Student: The target is a JAB domain-containing protein from Pseudomonadota, possibly just one domain of it: MMSFQLAAKQHALEQAPKESCGIVVNDEYYPCLNIADTPEDNFSIHPKDFLRARSKGKLQYIVHSHPLGQPVSEPDIIACKNTKIKWYIYLNTTDEWLIINP

The starting binder is a nanobody, numbered sequentially along its chain: QVQLQESGGGLVQAGGSLRLSCAASGSLIRNLVVDWDRQAPGKQRELVATILDDGDAEYADSVKGRFTISRDNAKNTVYLQMNSLKPEDTAVYYCNAIRSLIAKDMAIYWGQGTQVTVSS

Folding the sequences together gives this model.
Amino acid sequence: MMSFQLAAKQHALEQAPKESCGIVVNDEYYPCLNIADTPEDNFSIHPKDFLRARSKGKLQYIVHSHPLGQPVSEPDIIACKNTKIKWYIYLNTTDEWLIINP
Amino acid sequence: QVQLQESGGGLVQAGGSLRLSCAASGSLIRNLVVDWDRQAPGKQRELVATILDDGDAEYADSVKGRFTISRDNAKNTVYLQMNSLKPEDTAVYYCNAIRSLIAKDMAIYWGQGTQVTVSS
Repeated sequence: MMSFQLAAKQHALEQAPKESCGIVVNDEYYPCLNIADTPEDNFSIHPKDFLRARSKGKLQYIVHSHPLGQPVSEPDIIACKNTKIKWYIYLNTTDEWLIINP
Repeated sequence: QVQLQESGGGLVQAGGSLRLSCAASGSLIRNLVVDWDRQAPGKQRELVATILDDGDAEYADSVKGRFTISRDNAKNTVYLQMNSLKPEDTAVYYCNAIRSLIAKDMAIYWGQGTQVTVSS
């Protein structure tokens, strides 16, 4: 398990039952505030957290969690394609990672 | 579908100036957060300047006072004016834009890059 996955898992466990979200920049995970209206089943990355993290280097991955172990959703697949970068999803209930390629 | 086209790169002597352009199509530039980042050979990519949708600008410490980011809504273009250029500014410069950071609607667009070479 890569070091960013360990940090992202810790963030996901801390935020449950809300979805955690963050980004990987230069191989490091940066947690971001989830400002979605219904954060238990959606995420919206706080813009200032996103920009602060992105200022550290190359944005590599979008990361979020599914606290109830929900499978990859069609909206996640579409969004990943639109961003053209890989997404990592942590499943709290099974301690597994799902990966979406753009 | 938003597309970004960078231009304005080239070879310049130290102390000189260049203006990079990032022209958008498929969306209005005023609705986007636009940034420039750069990557020099063998170095990590770094954020250089950002212009927010409200017009506020932010800069990396290494370029403050020398670079200015601006937006021309009529031309649907963001500019990076680079003055007092140094050899360490040599890099590929990328224009990128953010329309939405909401999961269902996330929209981030990546430029192709323009080379800037500053000779001593």

Everything said here about structures and binding comes from computed predictions rather than measurements. What does the binder mutant N96->L + L101->I do?

Tutor: Predicted binding is greatly reduced. In CDR3, L101 makes a backbone hydrogen bond with target I45 and packs against target I45, P47 and F50. Isoleucine loses these contacts, bonding to target S44 instead, and the binder's W110 lets go of target L59 and T83. Position 96 only grazes target R54 either way. Branching near the backbone may spoil the fit at 101, although the mutations are not separated.

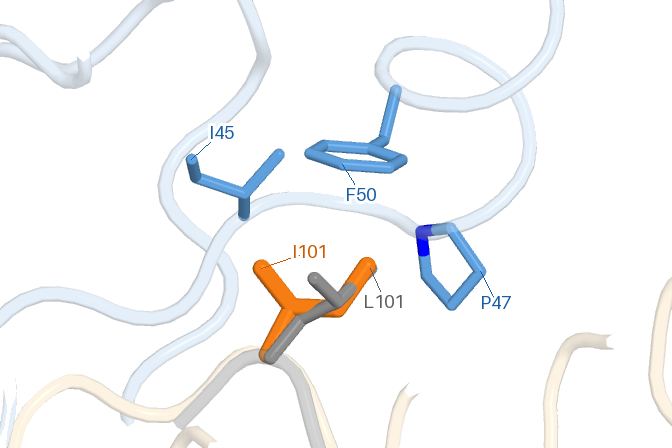
L101->I beside target I45, P47 and F50, with the old side chain gray, the new one orange and the target's residues blue. These views use one predicted model apiece and draw its polar contacts as dashes; the text follows the consensus of the predictions, so the two can differ.

Student: What about D35->Y + K104->Y?

Tutor: This mutant comes out behind the starting design, which remains the reference. In the model, D35 of CDR1 forms a salt bridge with target R54, whereas tyrosine merely rests against it. CDR3 position 104 touches target N42 before and after, and binder I108 loses contact with target T83. The missing charge pair is a plausible cause.

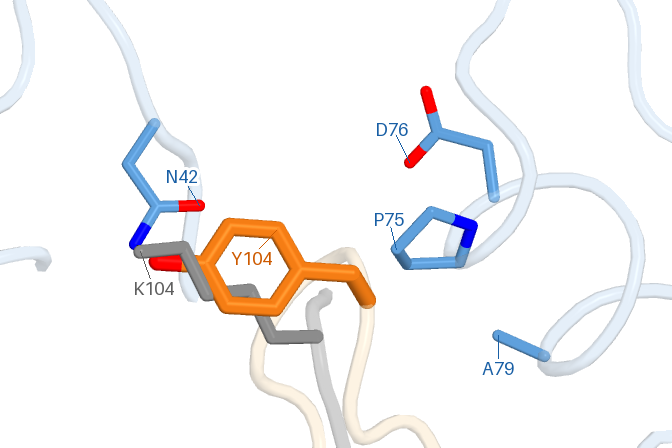
K104->Y with target N42, P75, D76 and A79.

Student: What happens with I102->R?

Tutor: Predicted binding is improved, and this mutant becomes the reference. The CDR3 isoleucine hardly reaches target F43 and S44, while arginine packs against S44, though binder K104 loses its contact with target N42. A long, polar side chain may suit this spot beside a serine better than a hydrophobic one.

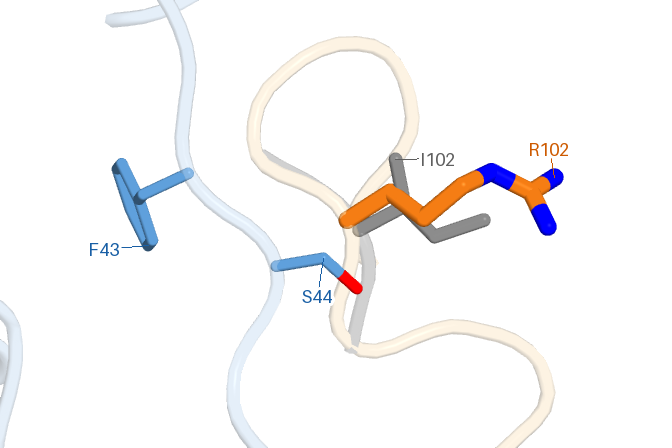
I102->R with target F43 and S44.

Student: And D35->K?

Tutor: It is predicted to destabilize the complex severely. Aspartate pairs with target R54, but with lysine no reliable binding arrangement emerges. Since this is the only mutation, the loss belongs to position 35, probably because repulsion between positive charges replaces attraction.

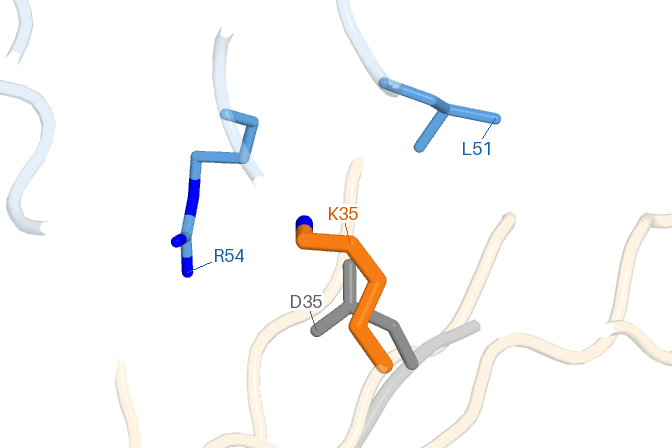
D35->K with target L51 and R54.

Student: How does A103->S fare?

Tutor: Predicted binding is essentially unchanged, so alanine stays. Both residues pack on target F43 from CDR3 and pair with it backbone to backbone. Serine adds a hydrogen bond to the F43 backbone, perhaps gaining no more than its hydroxyl gives up by leaving water.

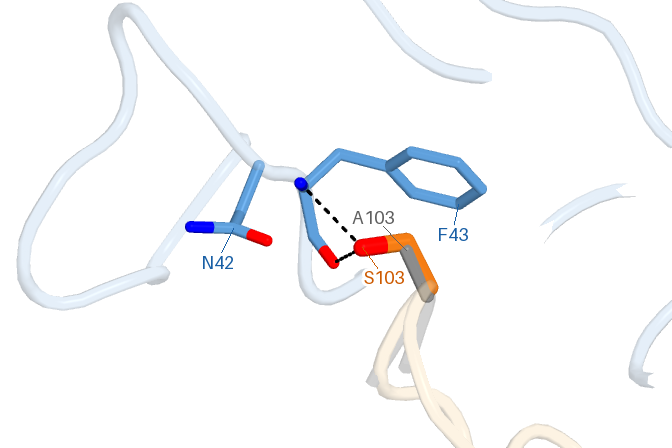
A103->S with target N42 and F43.

Student: What does D35->E + L52->S do?

Tutor: It comes out level with the reference in the prediction and is not kept. Glutamate preserves the salt bridge to target R54, suggesting that charge matters more than length at 35. In CDR2, serine gives up the leucine's packing on target L51, with no evident net cost in this pairing.

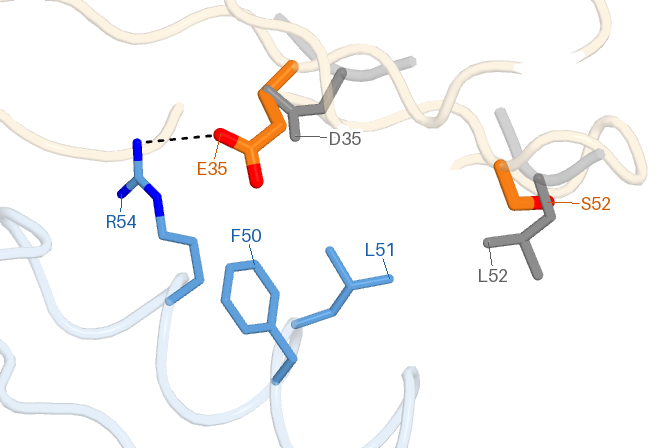
D35->E + L52->S with target F50, L51 and R54.

Student: How about E58->G + I108->R?

Tutor: The pair is predicted to stabilize the complex, and both mutations join I102->R in the reference. In CDR3, I108 packs on target T83. Arginine keeps that contact and adds hydrogen bonds involving the backbone with target N82 and K84, despite lying near the like-charged target R54. In CDR2, E58 has no lasting contact, and glycine just brushes target L51 and S55.

Elsewhere, binder L47 gains target G57 and binder L52 gains target P47, while binder M106 and W110 lose some contacts. The new hydrogen bonds may explain the gain, but neither mutation can take sole credit.

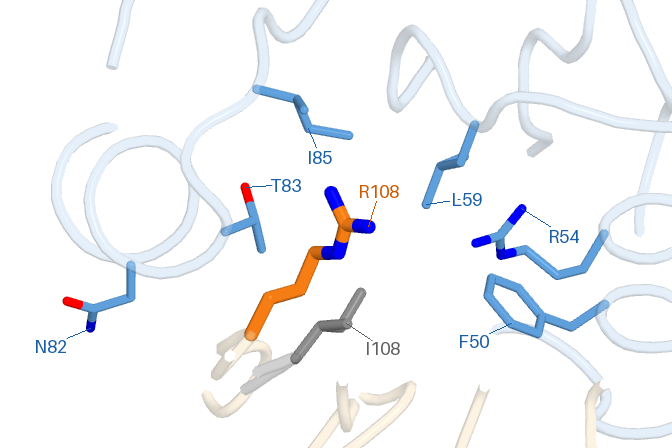
I108->R with target F50, R54, N82 and T83.

Student: What is the result for Y59->F + N96->Q?

Tutor: Predicted binding stays about the same, as does the reference. CDR2 position 59 only skims target S55, and position 96 only skims target R54, before and after. Binder R108 gains a hydrogen bond to the target T83 backbone and is no longer close to R54, without net benefit. These marginal positions seem to tolerate conservative mutations.

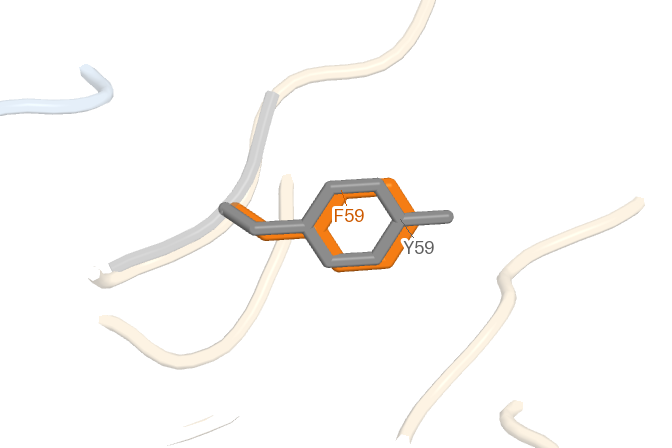
Y59->F, with no target residue near enough to be drawn.

Student: And Y59->F + M106->F?

Tutor: This mutant falls far behind in the prediction. Position 59 again hardly touches target S55. In CDR3, M106 packs on target I62 and T83, and phenylalanine also reaches target I45 and W87, so the contacts alone do not explain the loss. Because Y59->F is tolerated in the previous mutant, suspicion falls on 106, where a rigid ring may fit less comfortably than flexible methionine.

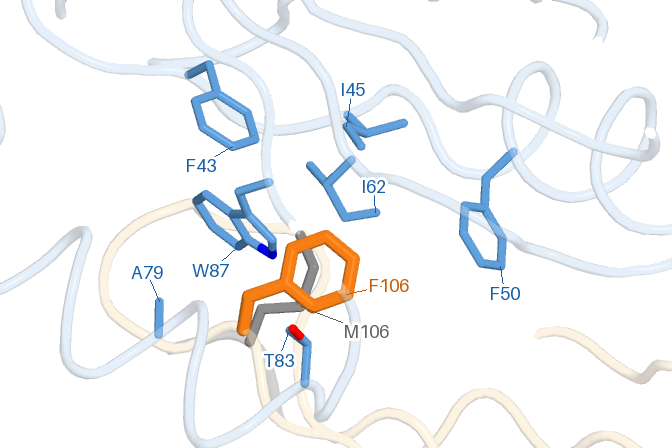
M106->F with target I45, I62, T83 and W87.

Student: What about L52->S + R108->I?

Tutor: Predicted binding is reduced, so the reference stands. Serine abandons the leucine's packing on target P47 and L51. Isoleucine at 108 packs on target F50 and T83 but lacks the hydrogen bonds to target N82 and K84, and binder A107 loses N82 too. New contacts from binder Q44 and M106 do not compensate. L52->S is tolerated alongside D35->E, which points toward the loss of arginine, though the background differs here.

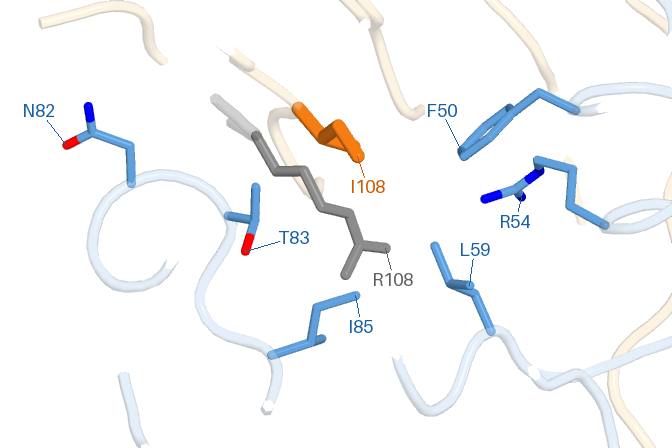
R108->I with target F50, R54, N82 and T83.

Student: How does D56->Q + L101->A turn out?

Tutor: The pair is predicted to destabilize the complex greatly, and it yields no dependable model of the interface. In the reference, D56 of CDR2 forms a salt bridge with target K48, and L101 lies against target I45, P47 and F50. Glutamine removes the charge and alanine removes most of the hydrophobic side chain, so either or both could be responsible.

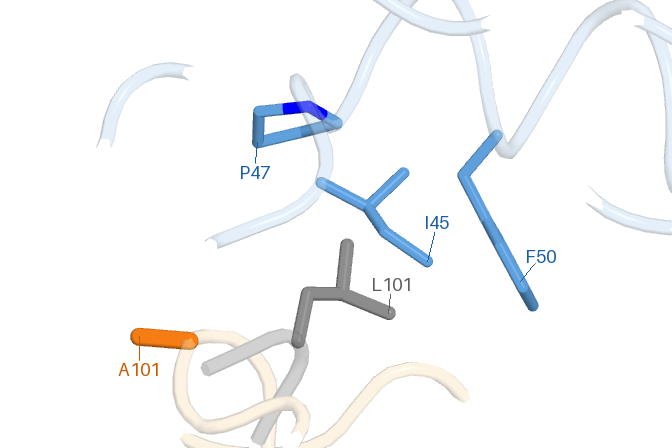
L101->A laid onto the reference's pose, with target I45, P47 and F50.

Student: What does K104->F + R108->P give?

Tutor: Predicted binding drops sharply, and the binder's placement becomes uncertain. K104 has no stable target contact in the reference, whereas R108 hydrogen-bonds with target N82 and K84. Proline has no backbone NH and restricts the loop's shape, which could disrupt that pairing. A contribution from the bulky phenylalanine cannot be excluded.

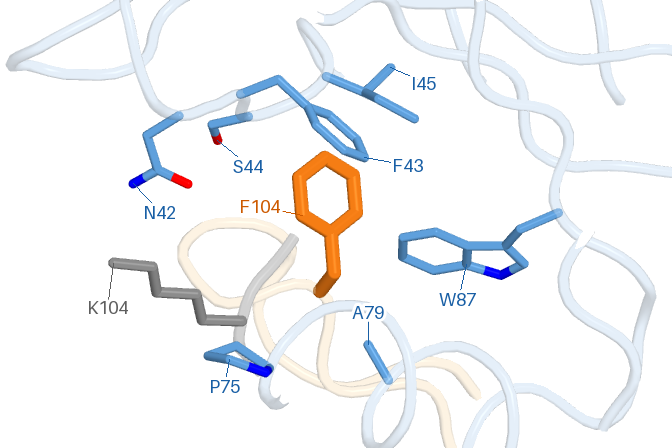
K104->F laid onto the reference's pose, with target N42, F43, P75 and A79.

Student: And G58->D?

Tutor: The prediction is about even, and glycine is retained. Aspartate turns glancing contacts with target L51 and S55 into closer packing and adds a hydrogen bond to S55. Partly burying its charge may offset these gains. The result also suggests that glycine itself is not essential here.

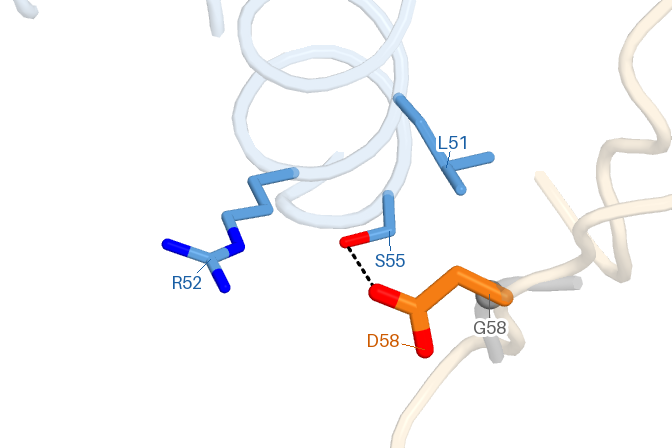
G58->D with target L51, R52 and S55.

Student: What happens with A57->S?

Tutor: Predicted binding is practically unchanged, and the mutation is left out. Either residue at this CDR2 position only grazes target L51, so the hydroxyl appears to have little to work with. Binder V33 gains packing on target F50, to no clear effect.

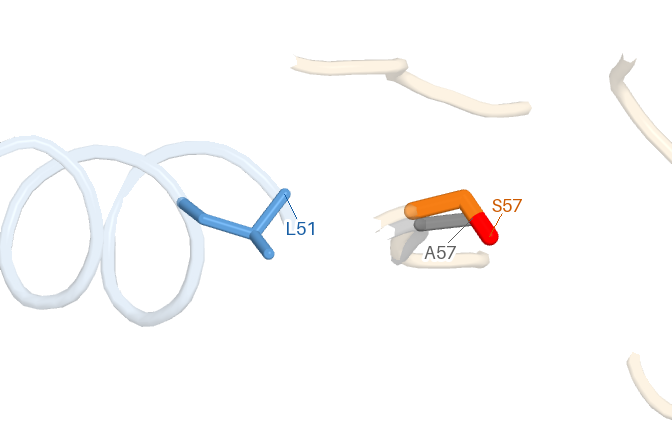
A57->S with target L51.

Student: How about L52->I + L101->V?

Tutor: This mutant comes out well behind the reference in the prediction. Isoleucine at 52 retains target P47 and L51 and adds target K48. Valine at 101 keeps the backbone bond to target I45 and the packing on I45 and F50, but no longer reaches P47. Binder L47 also loses target G57. Isoleucine, alanine and valine at 101 all accompany large losses, suggesting that leucine's reach and shape matter, although each comes with another mutation.

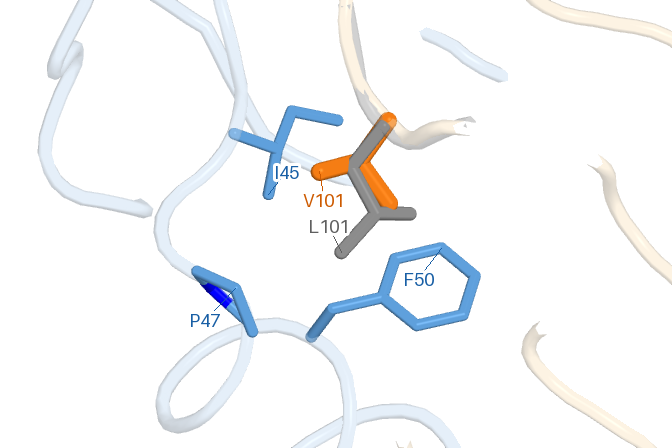
L101->V with target I45, P47 and F50.

Student: What does V33->I + L52->D do?

Tutor: Predicted binding is improved, and both mutations enter the reference. In CDR1, valine scarcely touches target F50, while the larger isoleucine packs against it. Aspartate at 52 trades packing on target P47 and L51 for a salt bridge with target K48, and binder T50 loses contact with L51. Better hydrophobic filling and the new charge pair may both help, but their shares are unknown.

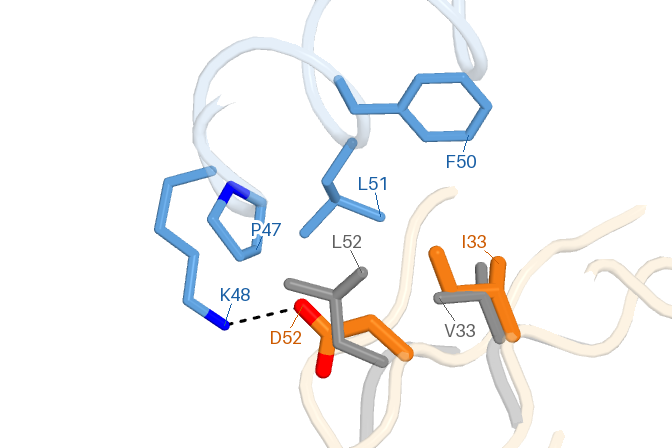
V33->I + L52->D with target P47, K48, F50 and L51.

Student: Which design is best overall?

Tutor: That last mutant, carrying V33->I + L52->D + E58->G + I102->R + I108->R. It comes out far ahead of the starting design, with a confidently predicted interface. Its sequence is: QVQLQESGGGLVQAGGSLRLSCAASGSLIRNLIVDWDRQAPGKQRELVATIDDDGDAGYADSVKGRFTISRDNAKNTVYLQMNSLKPEDTAVYYCNAIRSLRAKDMARYWGQGTQVTVSS

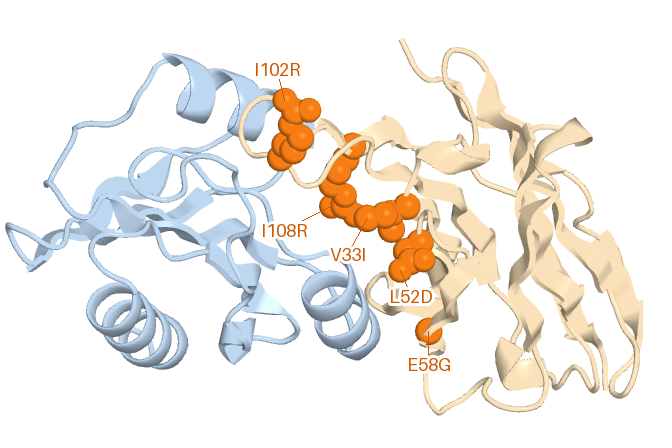
The whole final complex, with the target pale blue, the binder pale orange and the side chains that differ from the start as orange spheres.

Student: So what does this target want from a binder?

Tutor: The predictions favor acidic side chains facing the positive charges on a target helix. Binder D35 and framework D37 pair with target R54, and glutamate appears acceptable at 35. Binder D52, D54 and D56 gather around target K48.

They also favor well-fitted hydrophobic residues. Binder I33, I98 and L101 cover target F50, with L101 also reaching I45 and P47. Flexible binder M106 rests on target I62 and T83, and framework L47 lies along target R54, S55 and G57.

CDR3 is held by backbone pairing, from binder L101 to target I45, A103 to target F43, and R108 to target N82. Arginine is the favored residue among those tried at binder positions 102 and 108.

The clearest thing to avoid is a positive charge at binder position 35. With less certainty, because the mutations come in pairs, the predictions also disfavor tyrosine at 35, smaller or beta-branched residues at 101, phenylalanine at 106 and proline at 108. Extra hydrogen bonds from binder positions 58 and 103 bring no predicted gain, so an added contact is not enough on its own.